# Editing a minibinder against a T9SS type A sorting domain-containing protein

The target is a T9SS type A sorting domain-containing protein from Bacteroidota.

Target sequence: MPDTEDALNAFLGNGLFLVNLPKYFFDEELQFNLVNVAGERIWQNESVGQPSMIFEMGQIPTGFYILTVSSGKLKRSTLVLSNQGY

Starting minibinder: MSPFEILMENAAEKIKELFEMVDDDDVSEEELERRLEEIFNAILRDLRTYREENGGEGSEEEEEFLEIMEEGLPSNFEQLKEVIRERRRRRRQ

Predicted structure:
């Protein structure tokens, strides 16, 4: 089954952070926060939402993280796997 | 490190081991797929066990992280399979 374009999902690899946004984030001013298991914000960005976004990301330890994307009252989170130690 | 952080570090170590196998030309795709499935099941099982044994004792932040992780692992591993397949395909060129 193909993923719907209305789902927030993301992947982090090879120094790039790829984020696919659901439609309700398109053209909105968004705040992106990436947090580690300790709850520390290790990356943030403020950008206008586009269906598919790519960010340059520094070295992030291999592991699991949570991306949170917010716009006004709306907030969505998704799991992100980092393979930077690869 | 807290027990929660130890759980996450162990999961990360398994992922590192998998990617070391990806770069090893002597490891077949079948061995990689088998190891990936073992790692997925091990991480998911450890996560569920941790939640059963520690439910209600962790912070709200830890519980939210664990919930999001448990829900997201299947799709993350399906994407990981595609990453592995693409990386191996490039090496054969």
């Amino acid at each position: 089954m193909p993923d719907t374009e209305d789902a927030l999902n993301a992947f982090l690899g090879n120094g790039l952070f790829l984020v696919n946004l659901p439609k309700y984030f398109f053209d909105e001013e968004l705040q992106f926060n990436l947090v580690n298991v300790a709850g520390e914000r290790i990356w943030q960005n403020e950008s206008v939402g586009q269906p598919s976004m790519i960010f340059e990301m520094g070295q992030i330890p291999t592991g699991f993280y949570i991306l949170t994307v917010s716009s006004g009252k709306l907030k969505r989170s998704t799991l992100v796997l980092s393979n930077q130690g690869y | 490190m807290s027990p929660f952080e130890i759980l996450m570090e162990n999961a990360a170590e398994k992922i590192k081991e998998l990617f070391e196998m990806v770069d090893d030309d002597d490891v077949s795709e079948e061995e990689l797929e088998r190891r990936l499935e073992e790692i997925f099941n091990a991480i998911l099982r450890d996560l569920r066990t941790y939640r059963e044994e520690n439910g209600g004792e962790g912070s709200e932040e830890e519980e939210e992280f664990l919930e999001i992780m448990e829900e997201g692992l299947p799709s993350n591993f399906e994407q990981l399979k595609e990453v592995i397949r693409e990386r191996r395909r490039r090496r054969r060129q």

All structures here are models, and every gain, loss or tie is calculated rather than measured.

## Trial 1

Four binder edits come together: Phe4 to Leu and Glu5 to Lys in helix 1, and Gly72 to Arg and Leu80 to Ala in helix 3. Predicted affinity falls. In the start, Phe4 rests on target Val37 and Leu80 on target Leu81, while Glu5 and Gly72 only graze the target. Shrinking the two hydrophobic side chains may be the cost, but the variant cannot be placed reliably. The start remains the running best.

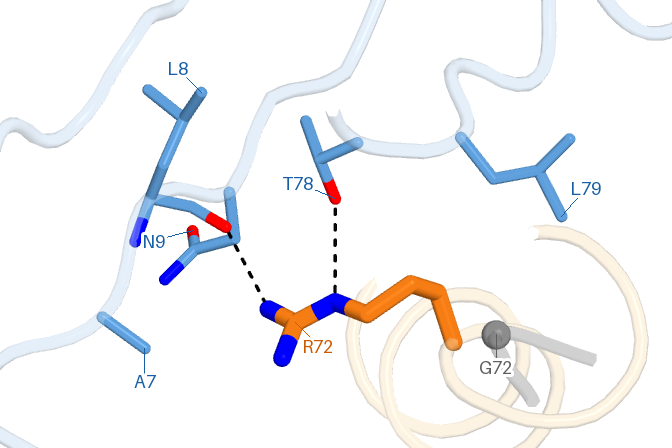
Gly72 to Arg near target Leu8, Thr78 and Leu79, with the old side chain gray, the new one orange and target residues blue. Dashes in these pictures mark polar contacts in a single prediction; the text goes by what most predictions agree on, which may be fewer bonds.

## Trial 2

Changing Glu9 to Tyr in helix 1 and Met69 to Trp in helix 3 gives a far poorer predicted binder. Glu9 has no lasting contact, whereas Met69 lies against target Phe64 and Leu79. A rigid indole may be hard to fit there in this design, though without a dependable model neither edit can be blamed. Both are dropped.

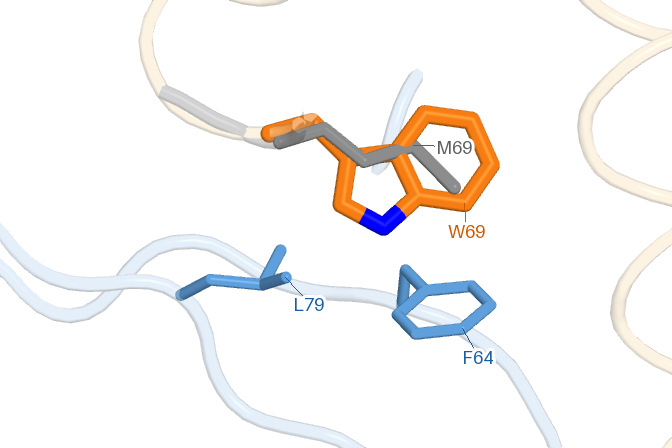
Met69 to Trp beside target Phe64 and Leu79, with the variant overlaid on the earlier pose.

## Trial 3

The edits are Ile43 to Trp in helix 2, plus Phe65 to Ile, Leu73 to Met and Arg87 to Met in helix 3. The variant ranks much lower and is discarded. Phe65 normally covers target Val37, Phe64, Tyr65 and Ile66. Leu73 meets target Phe64 and Leu79, Ile43 skims Phe64, and Arg87 has no regular partner. Reshaping so much around Phe64 could spoil the fit, but the new arrangement is uncertain.

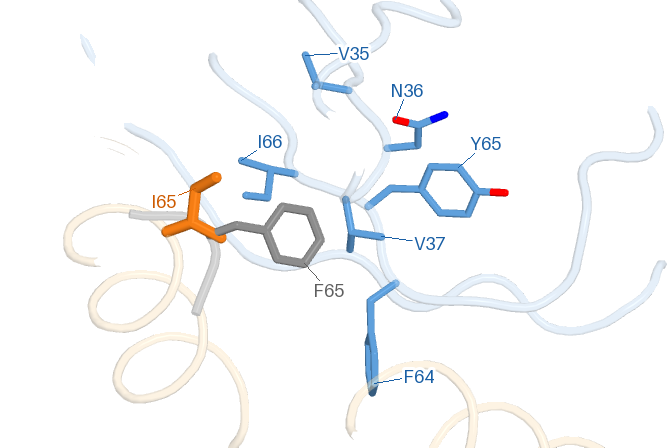
Phe65 to Ile among target Val37, Phe64, Tyr65 and Ile66.

## Trial 4

With Val22 to Ser in helix 1, Phe65 to Leu, Leu73 to Val and Arg87 to Lys, predicted affinity is lower. Binder positions 22 and 87 are not steadily engaged, so suspicion falls on the smaller side chains at 65 and 73, which both face target Phe64. No trustworthy complex emerges to confirm this, and the start stays.

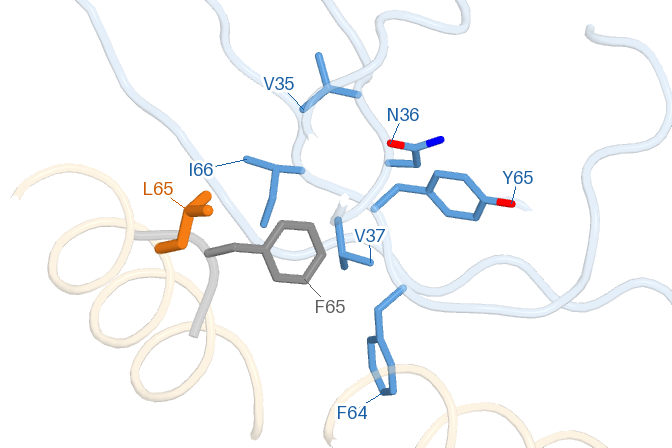
Phe65 to Leu facing target Val37, Phe64 and Ile66.

## Trial 5

This trial combines Phe19 to Arg and Val22 to Ile in helix 1 with Met69 to Trp and Val83 to Phe in helix 3. The predicted effect is strongly negative. In the start, binder Phe19 touches target Asn83, and binder Val83 touches target Phe11. Trp69 is shared with trial 2, which is suggestive, but it again has company and the binding mode is unresolved. Nothing is kept.

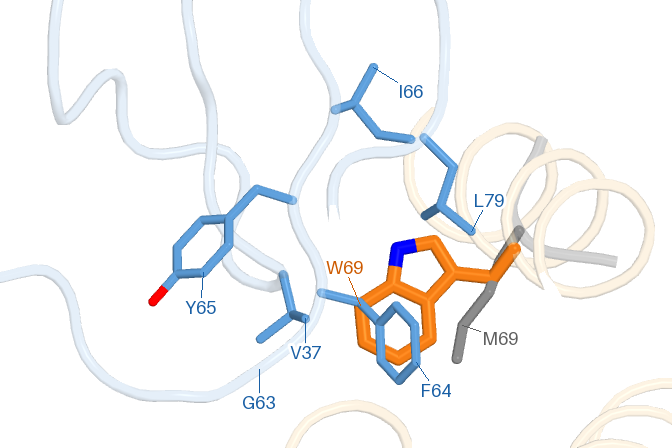
Met69 to Trp near target Phe64, Ile66 and Leu79, superimposed on the earlier pose.

## Trial 6

Ile15 to Phe in helix 1, paired with Phe65 to Met, ranks lower. Ile15 fits among target Thr62, Phe64 and Leu81, where a ring may be too bulky, and methionine removes the aromatic face at binder position 65. The modelled placement is too doubtful to separate these explanations, and the pair is set aside.

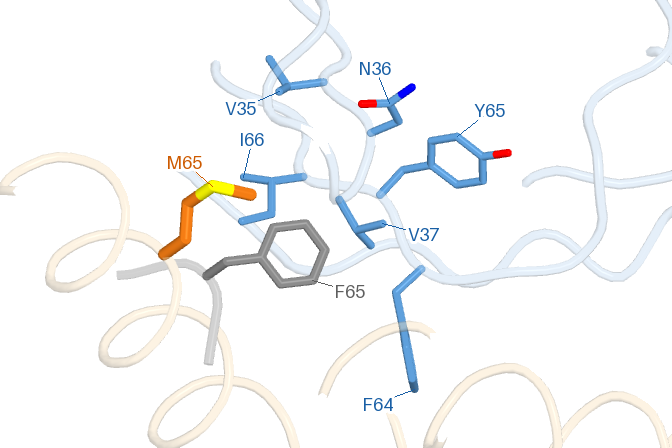
Phe65 to Met next to target Val37, Phe64 and Ile66.

## Trial 7

Lys16 to Arg, alone in helix 1, leaves predicted affinity essentially unchanged. Arginine keeps the lysine's contact with target Thr62 and also reaches target Tyr86, while binder Gln79 picks up target Phe11. Either long, basic side chain seems to serve, and the added contacts bring no clear benefit. Lysine stays.

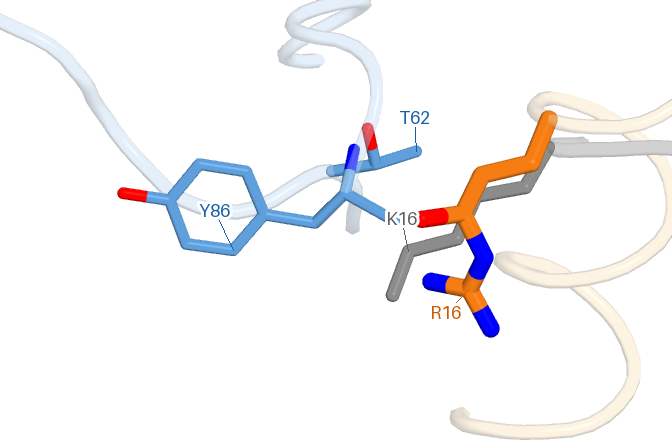
Lys16 to Arg with target Thr62 and Tyr86.

## Trial 8

Next come Lys16 to Glu, Phe19 to Ser, Leu73 to Ile and, also in helix 3, Asn76 to Met. The result is a poorer predicted binder. All four original residues touch the target, and Asn76 hydrogen-bonds to the backbone of target Leu81, which a methionine side chain cannot mimic. That is one plausible cost among several, since the variant has no convincing docked structure. The start is retained.

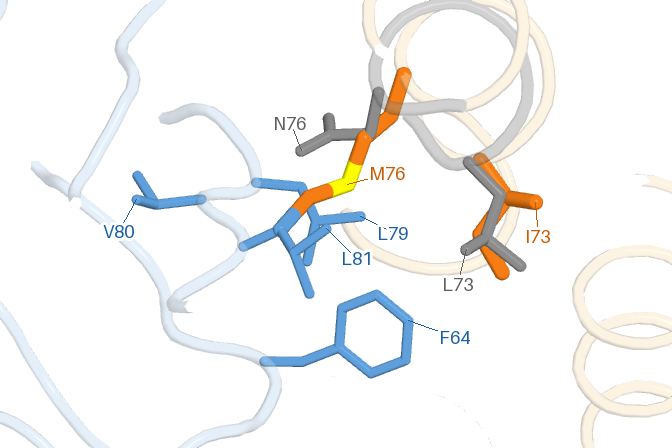
Asn76 to Met and Leu73 to Ile along target Phe64, Leu79, Val80 and Leu81.

## Trial 9

After Met69 to Asn and Val83 to Thr, predicted affinity falls sharply. Both edits put polar groups against greasy surfaces: target Phe64 and Leu79 for the first, and target Phe11 for the second. Burying such groups without partners is usually expensive, though the model is too uncertain to show that here. Neither is adopted.

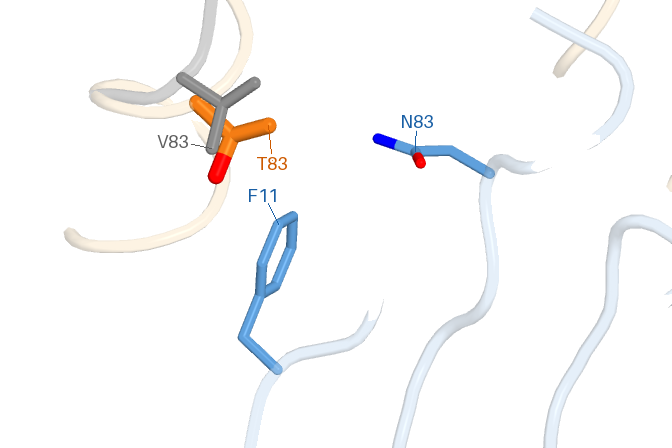
Val83 to Thr near target Phe11 and Asn83, laid over the earlier pose.

## Trial 10

Phe19 to Arg is combined with Phe65 to Lys, and predicted affinity rises. Where Phe19 touched target Asn83, Arg19 hydrogen-bonds to the backbone of target Gln84 and lies against Tyr86. Arginine suits such a loop, offering donors for carbonyls and a flat group for the ring. Lys65 keeps only target Ile66 from the phenylalanine's broad footprint, so that ring is dispensable here.

Binder Glu5, Met8 and Asn76 gain target Ala38, Phe64 and Val80 respectively, while Phe4 leaves Val37. The two edits cannot be credited separately, and both enter the new running best.

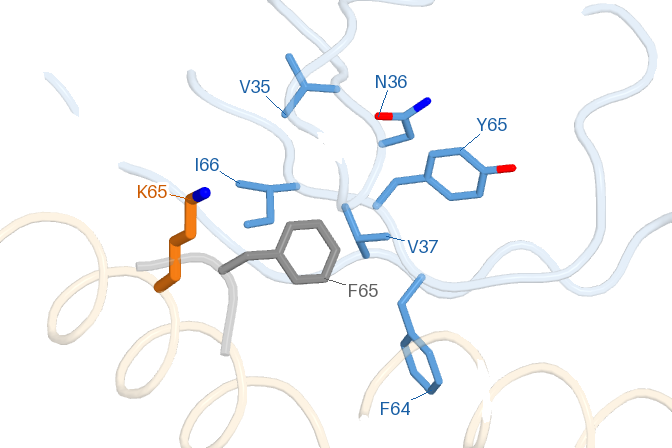
Phe65 to Lys beside target Val37, Phe64 and Ile66.

## Trial 11

Ala12 to Leu in helix 1 with Arg87 to Tyr ranks far lower. Ala12 sits just off target Thr62, Gly63 and Phe64, where a branched hydrophobe may fit badly. Arg87 by now hydrogen-bonds to the backbone of target Tyr86, a bond tyrosine may not reproduce. The variant's position is unreliable, so either could matter, and both are rejected.

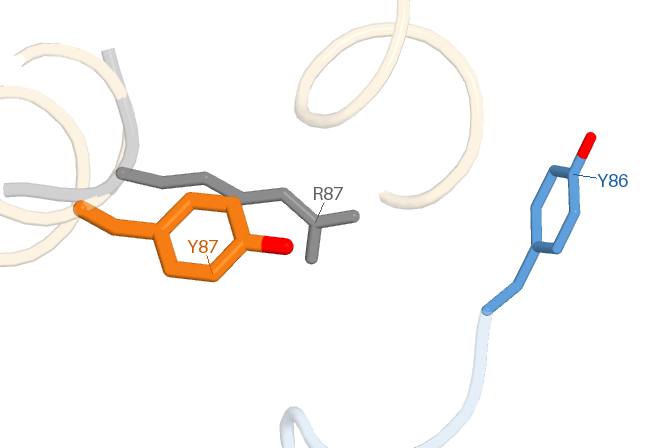
Arg87 to Tyr by target Tyr86, with the variant mapped onto the earlier pose.

## Trial 12

The single helix 1 edit Met8 to Ser makes a better predicted binder. Serine touches target Val37 and Phe64 just as methionine did. Binder Phe4 regains Val37 and adds Ile66, while Ile15 loses Thr62. A smaller side chain may let the helix settle more comfortably, although the contacts alone do not establish why. Ser8 joins the running best.

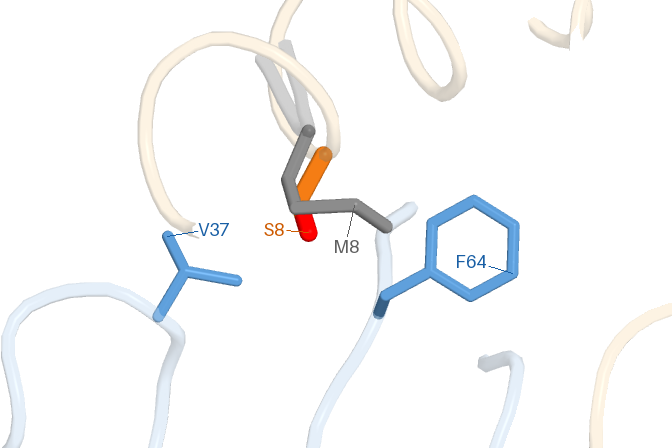
Met8 to Ser against target Val37 and Phe64.

## Trial 13

For Gly72 to His, the predicted effect is negative. Glycine hardly reaches target Leu79, whereas histidine presses against Thr78 and Leu79 and hydrogen-bonds to Thr78. Binder Asn76 also gains side-chain contact with Leu79. These additions do not explain the loss. Perhaps helix 3 runs too close to the target strand for a large side chain, which would also fit the arginine of trial 1. Glycine is kept.

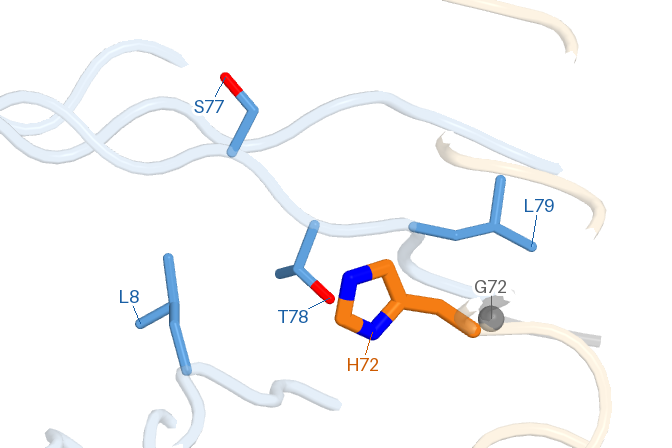
Gly72 to His alongside target Ser77, Thr78 and Leu79.

## Trial 14

Phe4 to Leu, Glu9 to Val and Leu18 to Tyr in helix 1 accompany Asn76 to Ile. Predicted affinity is lower. Ile76 lies on target Leu79, Val80 and Leu81 but gives up the asparagine's hydrogen bonds to the Leu79 and Leu81 backbone. Leu4 holds Val37 without Ile66, and Val9 and Tyr18 offer little. The binder also moves, losing the backbone bond from its Ile15 to target Tyr86. As in trial 8, replacing Asn76 is a likely but unisolated cost. The running best stands.

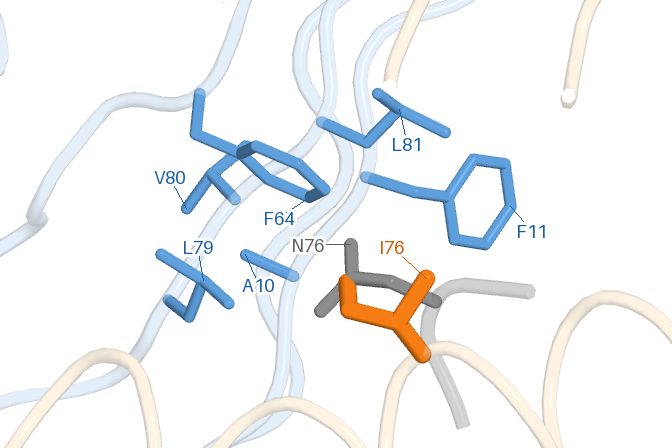
Asn76 to Ile over target Leu79, Val80 and Leu81.

## Trial 15

Met21 to Ala in helix 1 together with Val83 to Phe ranks about level. Binder position 21 stays off the interface, while Phe83 trades the valine's contact with target Tyr86 for target Asn83. Binder Ile15 and Arg19 also release Tyr86, but gain target Thr62 and a backbone bond to Gly85 respectively. The changes may simply cancel, and neither edit is carried forward.

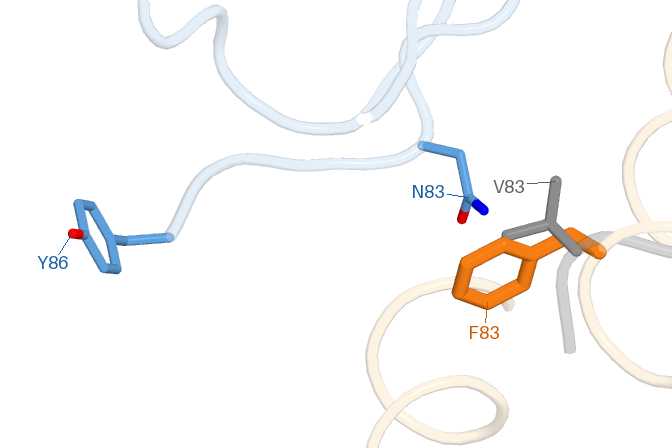
Val83 to Phe near target Asn83 and Tyr86.

## Trial 16

With Met69 to Trp and Leu80 to Phe, the predicted effect is neutral. Met69 now touches only target Leu79, and tryptophan spans both Leu79 and Phe64. Phe80 keeps target Leu81 and Asn83 but loses Tyr86. Binder Ser8 gains a bond to the Phe64 backbone, while Ile15 loses contact with that residue. Tryptophan can evidently be accommodated in this setting, but the running best is unchanged.

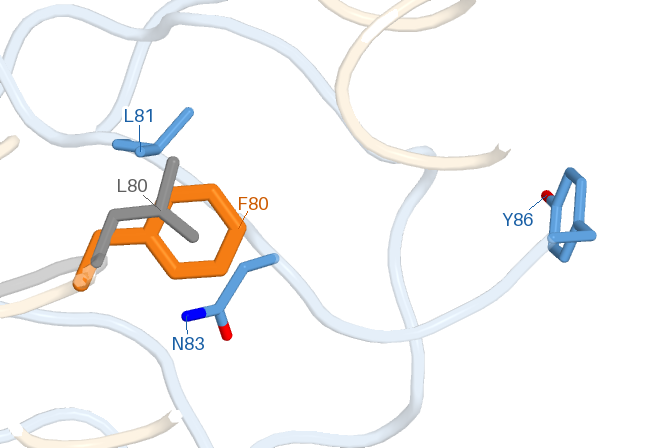
Leu80 to Phe with target Leu81, Asn83 and Tyr86.

## Trial 17

Helix 1 takes Glu5 to Val, Ser8 to Tyr, Glu9 to Trp and Arg19 to Met. Predicted affinity falls steeply. Val5 and Tyr8 keep their predecessors' partners, and Trp9 finds none. Met19 loses arginine's hydrogen bonds to target Thr62 and the Gln84 backbone, along with its contact with Tyr86. Binder Phe4 and Ala11 also come away from the target. Lost polar anchoring and renewed bulk at position 8 are both plausible causes. The set is discarded.

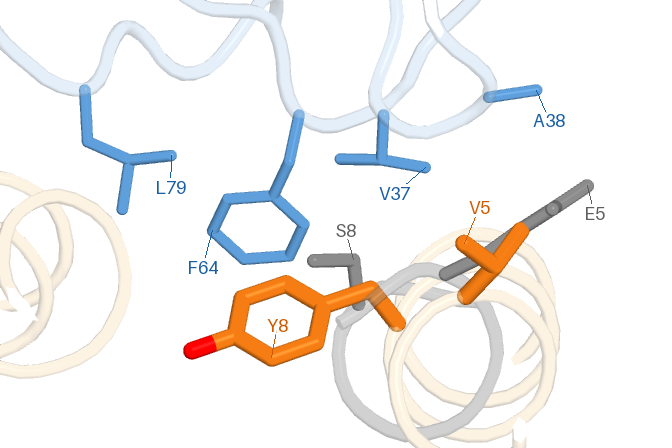
Ser8 to Tyr and Glu5 to Val around target Val37, Ala38 and Phe64.

## Trial 18

The edits are Glu9 to Tyr, Ala12 to Asn, Ile15 to Val and Met69 to Trp. This variant ranks higher. Asn12 turns a marginal contact into a hydrogen bond with the target Phe64 backbone and rests against Gly63. Val15 keeps target Phe64, Leu81 and the backbone bond to Tyr86, and adds Thr62. Trp69 covers Phe64 and Leu79, while Tyr9 makes no consistent contact.

Binder Ile43 and Phe77 also close on Phe64, and Gln79 bonds to the target Ala10 backbone, as Phe4 and Glu5 leave Val37. No single edit is isolated, and all four pass into the running best. Tyr9 and Trp69 are the very pair from trial 2, so their effect appears to depend on the surrounding sequence.

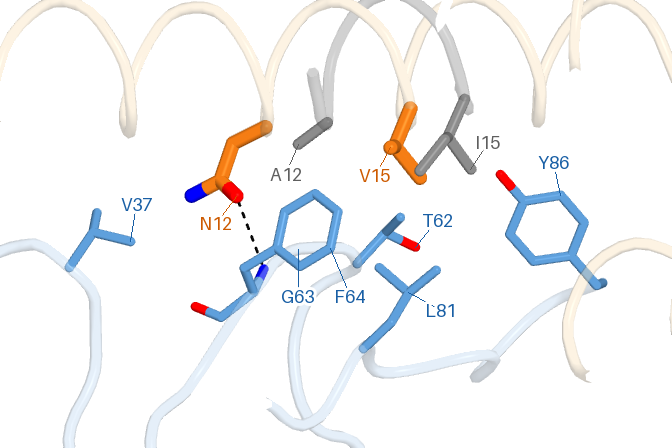
Ile15 to Val and Ala12 to Asn facing target Thr62, Gly63, Phe64 and Leu81.

## Trial 19

Val83 to Phe, on its own, gives a poorer predicted binder. The valine touches target Phe11, Asn83 and Tyr86, but phenylalanine retains only Asn83. Binder Val15, Arg19 and Val22 lose their hold on Tyr86 too. The ring probably displaces this terminal tyrosine, as it seems to in trial 15, where other changes may compensate. Valine stays.

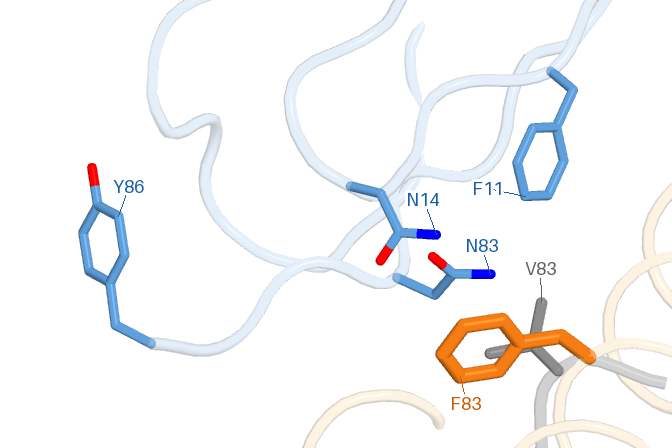
Val83 to Phe among target Phe11, Asn83 and Tyr86.

## The final design and what the target wants

The overall best is the design from trial 18, a far better predicted binder than the start, with a confidently modelled interface. It carries Met8 to Ser, Glu9 to Tyr, Ala12 to Asn, Ile15 to Val, Phe19 to Arg, Phe65 to Lys and Met69 to Trp.

Final sequence: MSPFEILSYNANEKVKELREMVDDDDVSEEELERRLEEIFNAILRDLRTYREENGGEGSEEEEEKLEIWEEGLPSNFEQLKEVIRERRRRRRQ

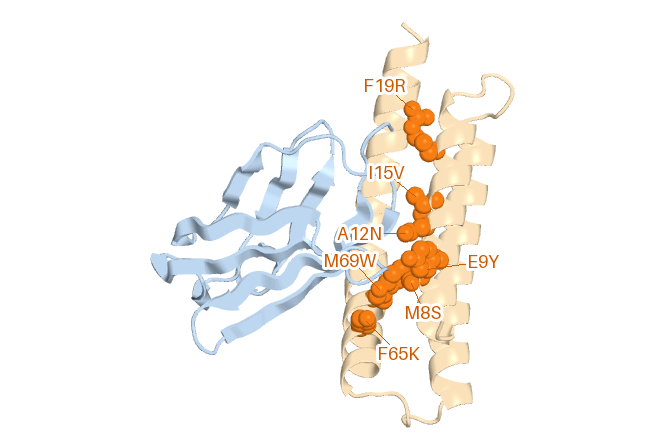
The whole final complex, with the target pale blue, the binder pale orange and side chains that differ from the start as orange spheres.

The predictions favor hydrophobic cover over the target's strand residues Phe64, Leu79 and Leu81. Binder Ala11, Val15, Ile43, Ile68, Trp69, Leu73, Phe77 and Leu80 supply it, although tryptophan at 69 is tolerated only in some settings.

Around that patch, they favor polar side chains that bond to target backbone: binder Asn12 to Phe64, Asn76 to Leu79 and Leu81, Gln79 to Ala10, and Arg19 to Gly85. Target Tyr86 is held by binder Arg19, Val22, Leu80, Val83, Ile84 and Arg87, and either lysine or arginine at 16 serves target Thr62.

The single edits favor small residues at the close approaches: serine at binder position 8, glycine at 72 and valine at 83. Bulk there is best avoided even when it adds contacts. Less certainly, since the evidence comes from combined edits, the predictions argue against a small polar residue at 69, leucine at 12, and hydrophobic replacements for Asn76 or Arg19.